# Nanobody design review: twitching motility protein PilT

The target is twitching motility protein PilT from Bacteroidia: MIQVSFRFYEELNNYLPEELRQVWVESNIETKASIGEIIQSLGIPPDEIDLVLVNQQSKSLDYLLQDGDRVSIFPVFESFDLSEMNQLREKPLRNPSFILDVHLGRLCKYLRMLGWDTLYSNQYTPEQMIELSLQEKRILLSRSIQLTRHKQLTHAWWVRSSNPLEQLKDLVTRLDLSSQADPLTRCLNCNNKLISIDKTEVVGRLEDRTAKYYSEFFVCRKCDQIYWKGSHYENMVKFIEQHLQTVN

The starting nanobody, numbered sequentially rather than by an antibody scheme, is: QVQLVESGGGLVQTGGSLRLSCAASGRTFSIFMMGWFRQAPGKEREFVSSISRKGIISFYANSVKGRFTISRDNAKNTVYLQMNSLKAEDTAVYYCAAIVPVGKTKGGREFKRYWGQGTQVTVSS

Modelled complex:
Amino acid sequence: MIQVSFRFYEELNNYLPEELRQVWVESNIETKASIGEIIQSLGIPPDEIDLVLVNQQSKSLDYLLQDGDRVSIFPVFESFDLSEMNQLREKPLRNPSFILDVHLGRLCKYLRMLGWDTLYSNQYTPEQMIELSLQEKRILLSRSIQLTRHKQLTHAWWVRSSNPLEQLKDLVTRLDLSSQADPLTRCLNCNNKLISIDKTEVVGRLEDRTAKYYSEFFVCRKCDQIYWKGSHYENMVKFIEQHLQTVN
Amino acid sequence: QVQLVESGGGLVQTGGSLRLSCAASGRTFSIFMMGWFRQAPGKEREFVSSISRKGIISFYANSVKGRFTISRDNAKNTVYLQMNSLKAEDTAVYYCAAIVPVGKTKGGREFKRYWGQGTQVTVSS
Repeated sequence: MIQVSFRFYEELNNYLPEELRQVWVESNIETKASIGEIIQSLGIPPDEIDLVLVNQQSKSLDYLLQDGDRVSIFPVFESFDLSEMNQLREKPLRNPSFILDVHLGRLCKYLRMLGWDTLYSNQYTPEQMIELSLQEKRILLSRSIQLTRHKQLTHAWWVRSSNPLEQLKDLVTRLDLSSQADPLTRCLNCNNKLISIDKTEVVGRLEDRTAKYYSEFFVCRKCDQIYWKGSHYENMVKFIEQHLQTVN
Repeated sequence: QVQLVESGGGLVQTGGSLRLSCAASGRTFSIFMMGWFRQAPGKEREFVSSISRKGIISFYANSVKGRFTISRDNAKNTVYLQMNSLKAEDTAVYYCAAIVPVGKTKGGREFKRYWGQGTQVTVSS
């Protein structure tokens, strides 16, 4: 047994009983325990951890604890559960909307492809993003942990993965959004809602192969972009079916 | 349901030692974080110590660190509190608790506590 001091910061305290929250706590630990094993034994998911300091030096979760260590553990920003906004409903009517930082342009296109209202601009300042998140009740997604930890934000998520499909999978799974996907309802370019349109009204603007093989078309009246159920749509629907379905 | 029965309390002189035991029955003991709390007359119940489900890590209030040791034996469904170097300030009713996560709320996890009936510890000068 070794003696170690722990302090858990921010949202990590929400995993702990009240008596362990927001204070340095003295603990006894098995001599072969890693930080990761301790975190899991407390019911804290390891993927909720961003930074671990041991004696003021950054260490990985594989670090084996030593007697006298002082350990500070900091979370990623935890997304909130939108279903609790109306606790009187057994089937919450959720229609989440998002605002994304400049680093998430590919994720923005996926979210819009699946029908979610998603703000994105390389012209937004951090202050503007925070304001839009609060005023319009949008979940702020960012690659910047500092931005997502801003004290005024109530709904923000630090996006850890650099892979856009992994980002989408994580988001849709954690927010349980797969049943709410509504592809081909939002413009990928400007976020405006799409309108169904007759092929005859757009055929002169289509490539011959597109006009030959597809019959259902949608248009953004703001950007004048035309959409149809091509390979990108089919791949996204397949991805949802394979990875994001709700099990009955 | 879990039922908890404490034992080992009593009267002891300052500087003495006691070992409290808490026997659990009902649900599987090994899935609960276990703790000891105490309540002196006229005071609120306060945290003393807790131990994780597998016993890998235990926690202590600053007032008892270095003097008290929590342990558990999952085969016997029992948690112990070894209390050394007792002080008059340690006089209280000591309660065993099972600390069980239940559901979640906005930004947090809620915990339900199942309490024993308590055992009196009295430290005389």

All structures and effects on binding here are computed, reflecting how a predictive model judges the interface, and none is measured.

## CDR2 and the target's strand edge

The first mutant combines R53N and F59R and is predicted to destabilize the complex. In the starting design, our template, binder Arg53 only grazes target Gln40 and Ser41, whereas Phe59 rests against Leu20, Val25, Ser27 and Leu42. The mutant has no reliable pose. A charged arginine on that largely hydrophobic patch is the likelier problem, though the swaps are not tested separately.

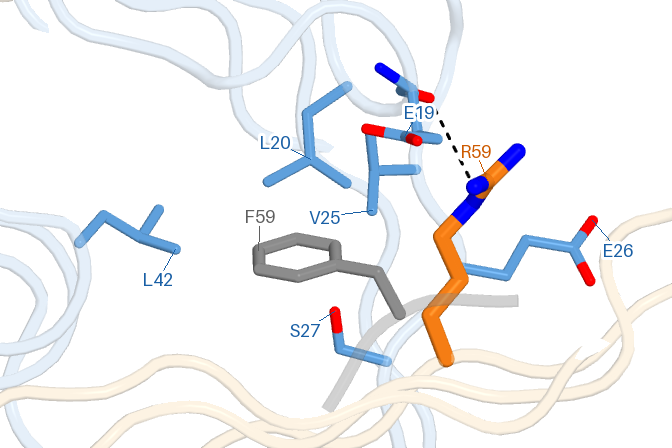
F59R beside target Leu20, Val25, Ser27 and Leu42, with the old side chain gray, the new one orange and target residues blue. The close-ups each come from a single predicted structure, whose polar contacts are dashed; the text goes by what most predictions agree on, which may be fewer bonds.

I56Y, also in CDR2, is predicted to make the complex less stable. Binder Ile56 shares a backbone hydrogen bond with target Glu30 and leans on Ile38. With tyrosine, the model cannot place the nanobody confidently, perhaps because a broad, rigid ring fits poorly beside the paired backbones.

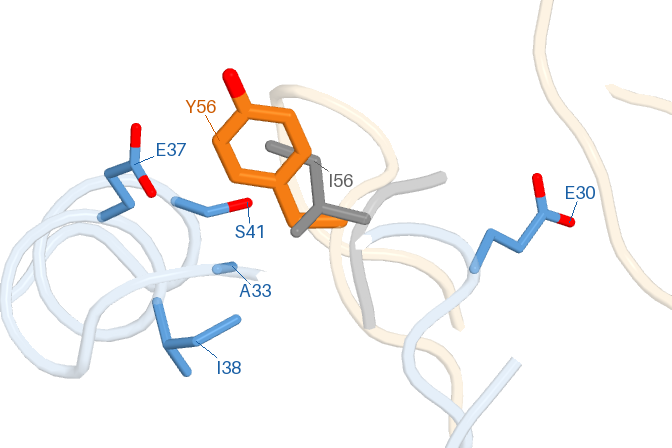
I56Y near target Glu30, Ala33 and Ile38.

Pairing I57L with F59Y brings a large predicted destabilization. Binder Ile57 normally fits among target Phe6, Ser27, Ile29 and Ile38, close to the patch under Phe59. Leucine moves the side chain's branch point and tyrosine adds a hydroxyl, so either might disturb this packing. No dependable pose emerges to distinguish them.

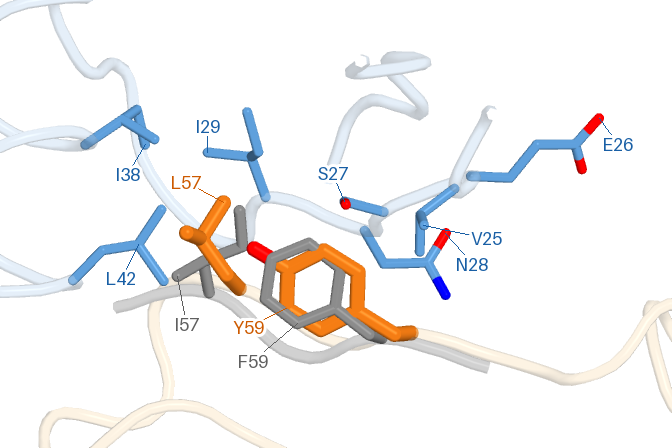
I57L and F59Y with target Val25, Ser27, Ile29, Ile38 and Leu42.

I57V together with F111Y is predicted to destabilize the complex, again leaving the pose uncertain. Valine shortens the side chain that meets target Ile29 and Ile38. Tyrosine adds a polar group in CDR3, where Phe111 lies against target Tyr15, Leu16 and Pro17. The loss cannot be assigned to either swap alone.

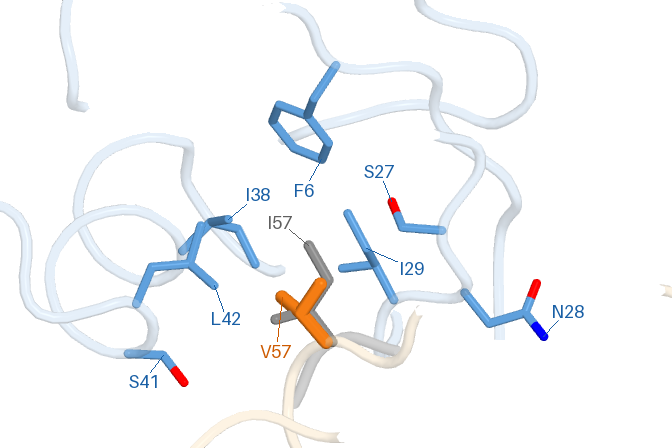
I57V among target Phe6, Ser27, Ile29 and Ile38.

With I56M, predicted stability is essentially unchanged. Methionine keeps the backbone bond to target Glu30 and the contact with Ile38, and also reaches Glu37. A flexible aliphatic chain seems to fit where tyrosine does not, but it offers no advantage, and the template keeps Ile56.

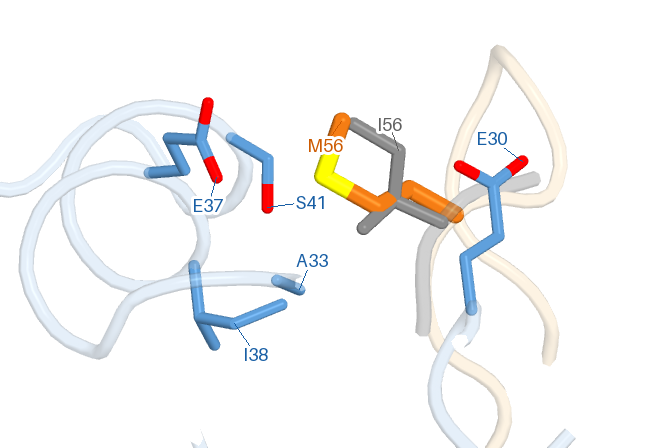
I56M alongside target Glu30, Glu37 and Ile38.

## CDR3 and the helical surface

R113Y is predicted to stabilize the complex greatly. Binder Arg113 forms a salt bridge with target Glu19. Tyrosine replaces this with hydrogen bonds to Glu19 and the backbone of Glu18, while also packing against Glu19. Exposed salt bridges often contribute little because water competes for both charges, so a ring that combines packing with hydrogen bonding plausibly does more. This mutant becomes the template.

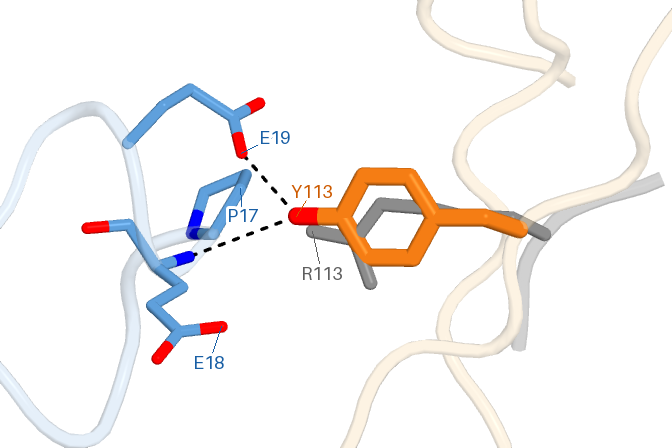
R113Y next to target Pro17, Glu18 and Glu19.

A mutant carrying S58T, F59L, G107V and Y113H is predicted to destabilize the complex sharply. In the template, Ser58 pairs its backbone with target Asn28, and Gly107 sits at the fringe of target Glu11, Asn14 and Tyr15. Both gain branched side chains, while the rings at 59 and 113 give way to smaller groups. Lost packing at those positions is a reasonable suspect, but without a credible pose the cause stays open.

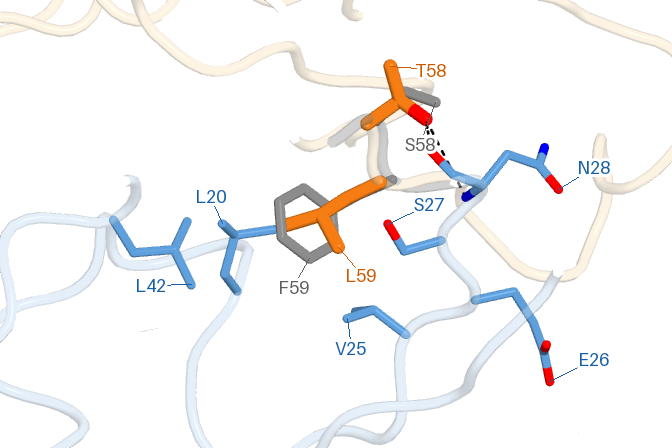
F59L and S58T with target Leu20, Val25, Ser27, Asn28 and Leu42.

For K104Y with R109Y, both in CDR3, the prediction is a less stable complex. Lys104 has no lasting target contact, and its replacement only brushes target Tyr15. Tyr109 preserves arginine's backbone bond to target Asn14 and its packing on Tyr15, and also hydrogen-bonds to the Gly43 backbone. These contacts do not explain the decline, and neither swap is adopted here.

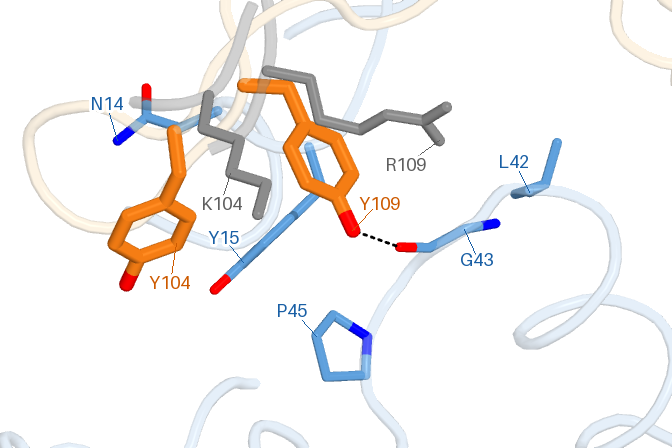
R109Y and K104Y near target Asn14, Tyr15 and Gly43.

G108L plus Y113D is predicted to destabilize the complex, and the pose shifts. Gly108 lightly touches target Asn14 and Tyr15, but neither Leu108 nor Asp113 holds a steady contact. Binder Ser52 gains contacts with target Ser41 and Leu42. Meanwhile, the backbone bonds from binder Tyr60 to Glu26 and from Arg109 to Asn14 disappear, as does Phe111's packing on Leu16. Aspartate may be repelled by target Glu18 and Glu19, and leucine may restrict the loop. The template stands.

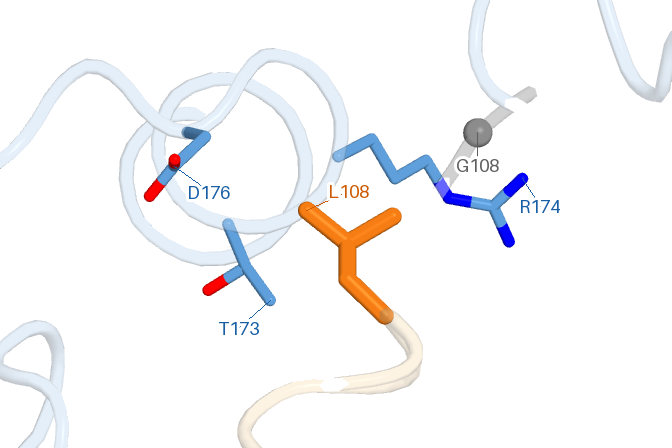
G108L, with the old binder laid onto the new pose and target Thr173, Arg174 and Asp176 drawn.

## CDR1 and the CDR2 packing surface

F32H leaves predicted stability about where it was. Neither phenylalanine nor histidine at this CDR1 position engages the target consistently, which probably explains the indifference. The template retains Phe32.

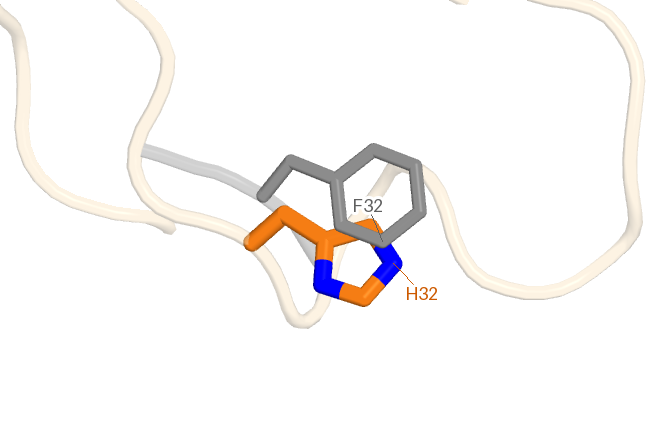
F32H, with no target residue close enough to be drawn.

On its own, F59Y is predicted to destabilize the complex severely. The contacts of Phe59 with target Leu20, Val25, Ser27 and Leu42 give way to an unresolved pose. Since the only addition is a hydroxyl, the patch probably lacks either room or a hydrogen-bonding partner for it. This swap could by itself account for the earlier loss with I57L.

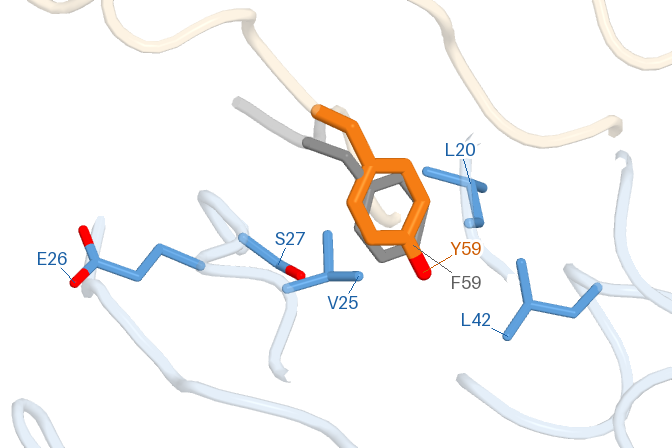
F59Y against target Leu20, Val25, Ser27 and Leu42.

Together, F32H, I57V, G103K and R109Y are predicted to stabilize the complex, and all four enter the template. His32 and CDR3's Lys103, like their predecessors, make no persistent target contact. Val57 keeps target Ile29 and Ile38 but loses Phe6 and Ser27. Tyr109 retains the Asn14 and Tyr15 contacts and adds packing and a hydrogen bond at Gly43.

Those additions could help, but no swap can take sole credit. Both I57V and R109Y appeared in less favorable mutants, so either their earlier partners, F111Y and K104Y, caused those losses or their effects depend on context.

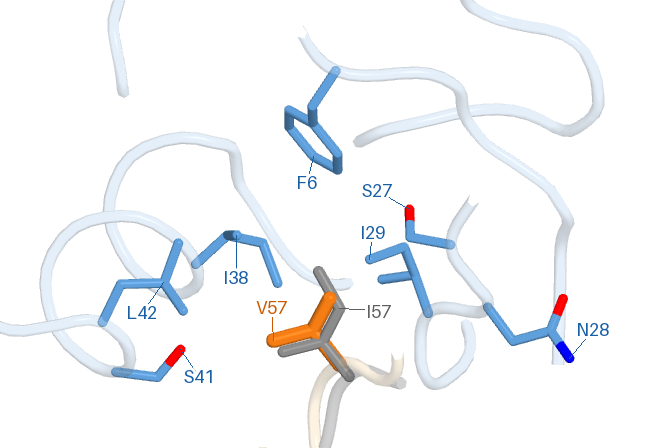
I57V in the site formed by target Phe6, Ser27, Ile29 and Ile38.

V57Y produces a steep drop in the predicted stability of the complex. Valine nestles against target Ile29 and Ile38, while tyrosine yields no trustworthy pose. A site that accommodates isoleucine or valine is probably too cramped for an aromatic ring, so Val57 stays.

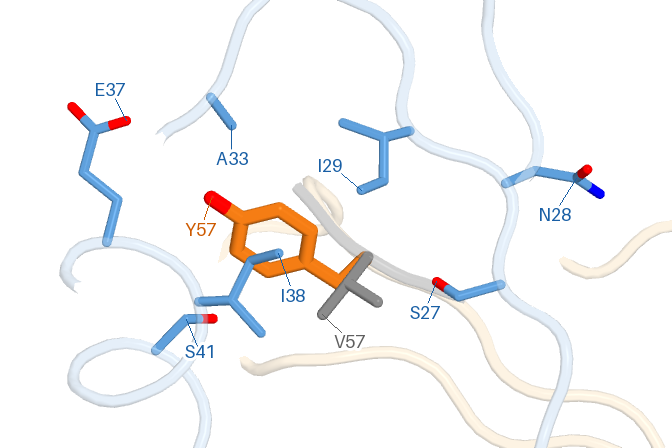
V57Y near target Ser27, Ile29 and Ile38.

The CDR2 pair S52V and R53S is predicted to stabilize the complex and is carried forward. Ser52 skims target Ser41, and valine extends that light touch to Leu42. Ser53 gives up arginine's marginal contacts with Gln40 and Ser41.

The clearer gains are in CDR1: His32 now packs against target Leu42 and hydrogen-bonds to its backbone, and Met33 meets Pro17. Tyr109, however, stops packing on Gly43. The swaps may let CDR1 settle closer, though their separate contributions are unknown.

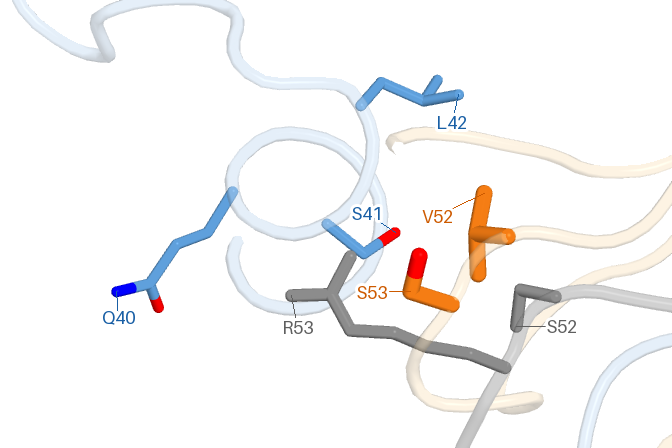
S52V and R53S beside target Gln40, Ser41 and Leu42.

## The assembled interface

This last mutant is the best overall, with a confidently modelled interface and much greater predicted stability than the start. It carries F32H, S52V, R53S, I57V, G103K, R109Y and R113Y.

Its sequence is: QVQLVESGGGLVQTGGSLRLSCAASGRTFSIHMMGWFRQAPGKEREFVSSIVSKGIVSFYANSVKGRFTISRDNAKNTVYLQMNSLKAEDTAVYYCAAIVPVKKTKGGYEFKYYWGQGTQVTVSS

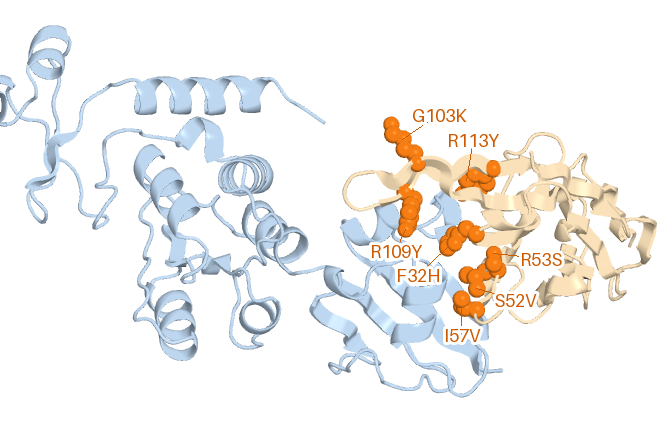
The final complex, with the target pale blue, the binder pale orange and side chains that differ from the start as orange spheres.

## What PilT wants from a binder

The predictions favor backbone pairing of binder residues 56, 58 and 60 with target Glu30, Asn28 and Glu26, supported by nonpolar side chains. That means isoleucine or methionine at 56, valine or isoleucine at 57, and phenylalanine at 59. Framework Lys65 adds a salt bridge to Glu26.

On the helical surface, the clearest predicted gain comes from Tyr113 against target Glu18 and Glu19, with binder Phe37 and Phe47 also packing on Glu19. The favored design keeps Phe111 over target Tyr15 to Pro17, binder Met33 and Ile99 on Pro17, and the backbone of 109 bonded to Asn14. His32 engages target Leu42 once Val52 and Ser53 are present.

The predictions argue against tyrosine at 56, 57 or 59. With less certainty, because these swaps came in combinations, they also discourage arginine or leucine at 59, tyrosine at 104 or 111, larger residues replacing Gly107 or Gly108, and histidine or aspartate at 113.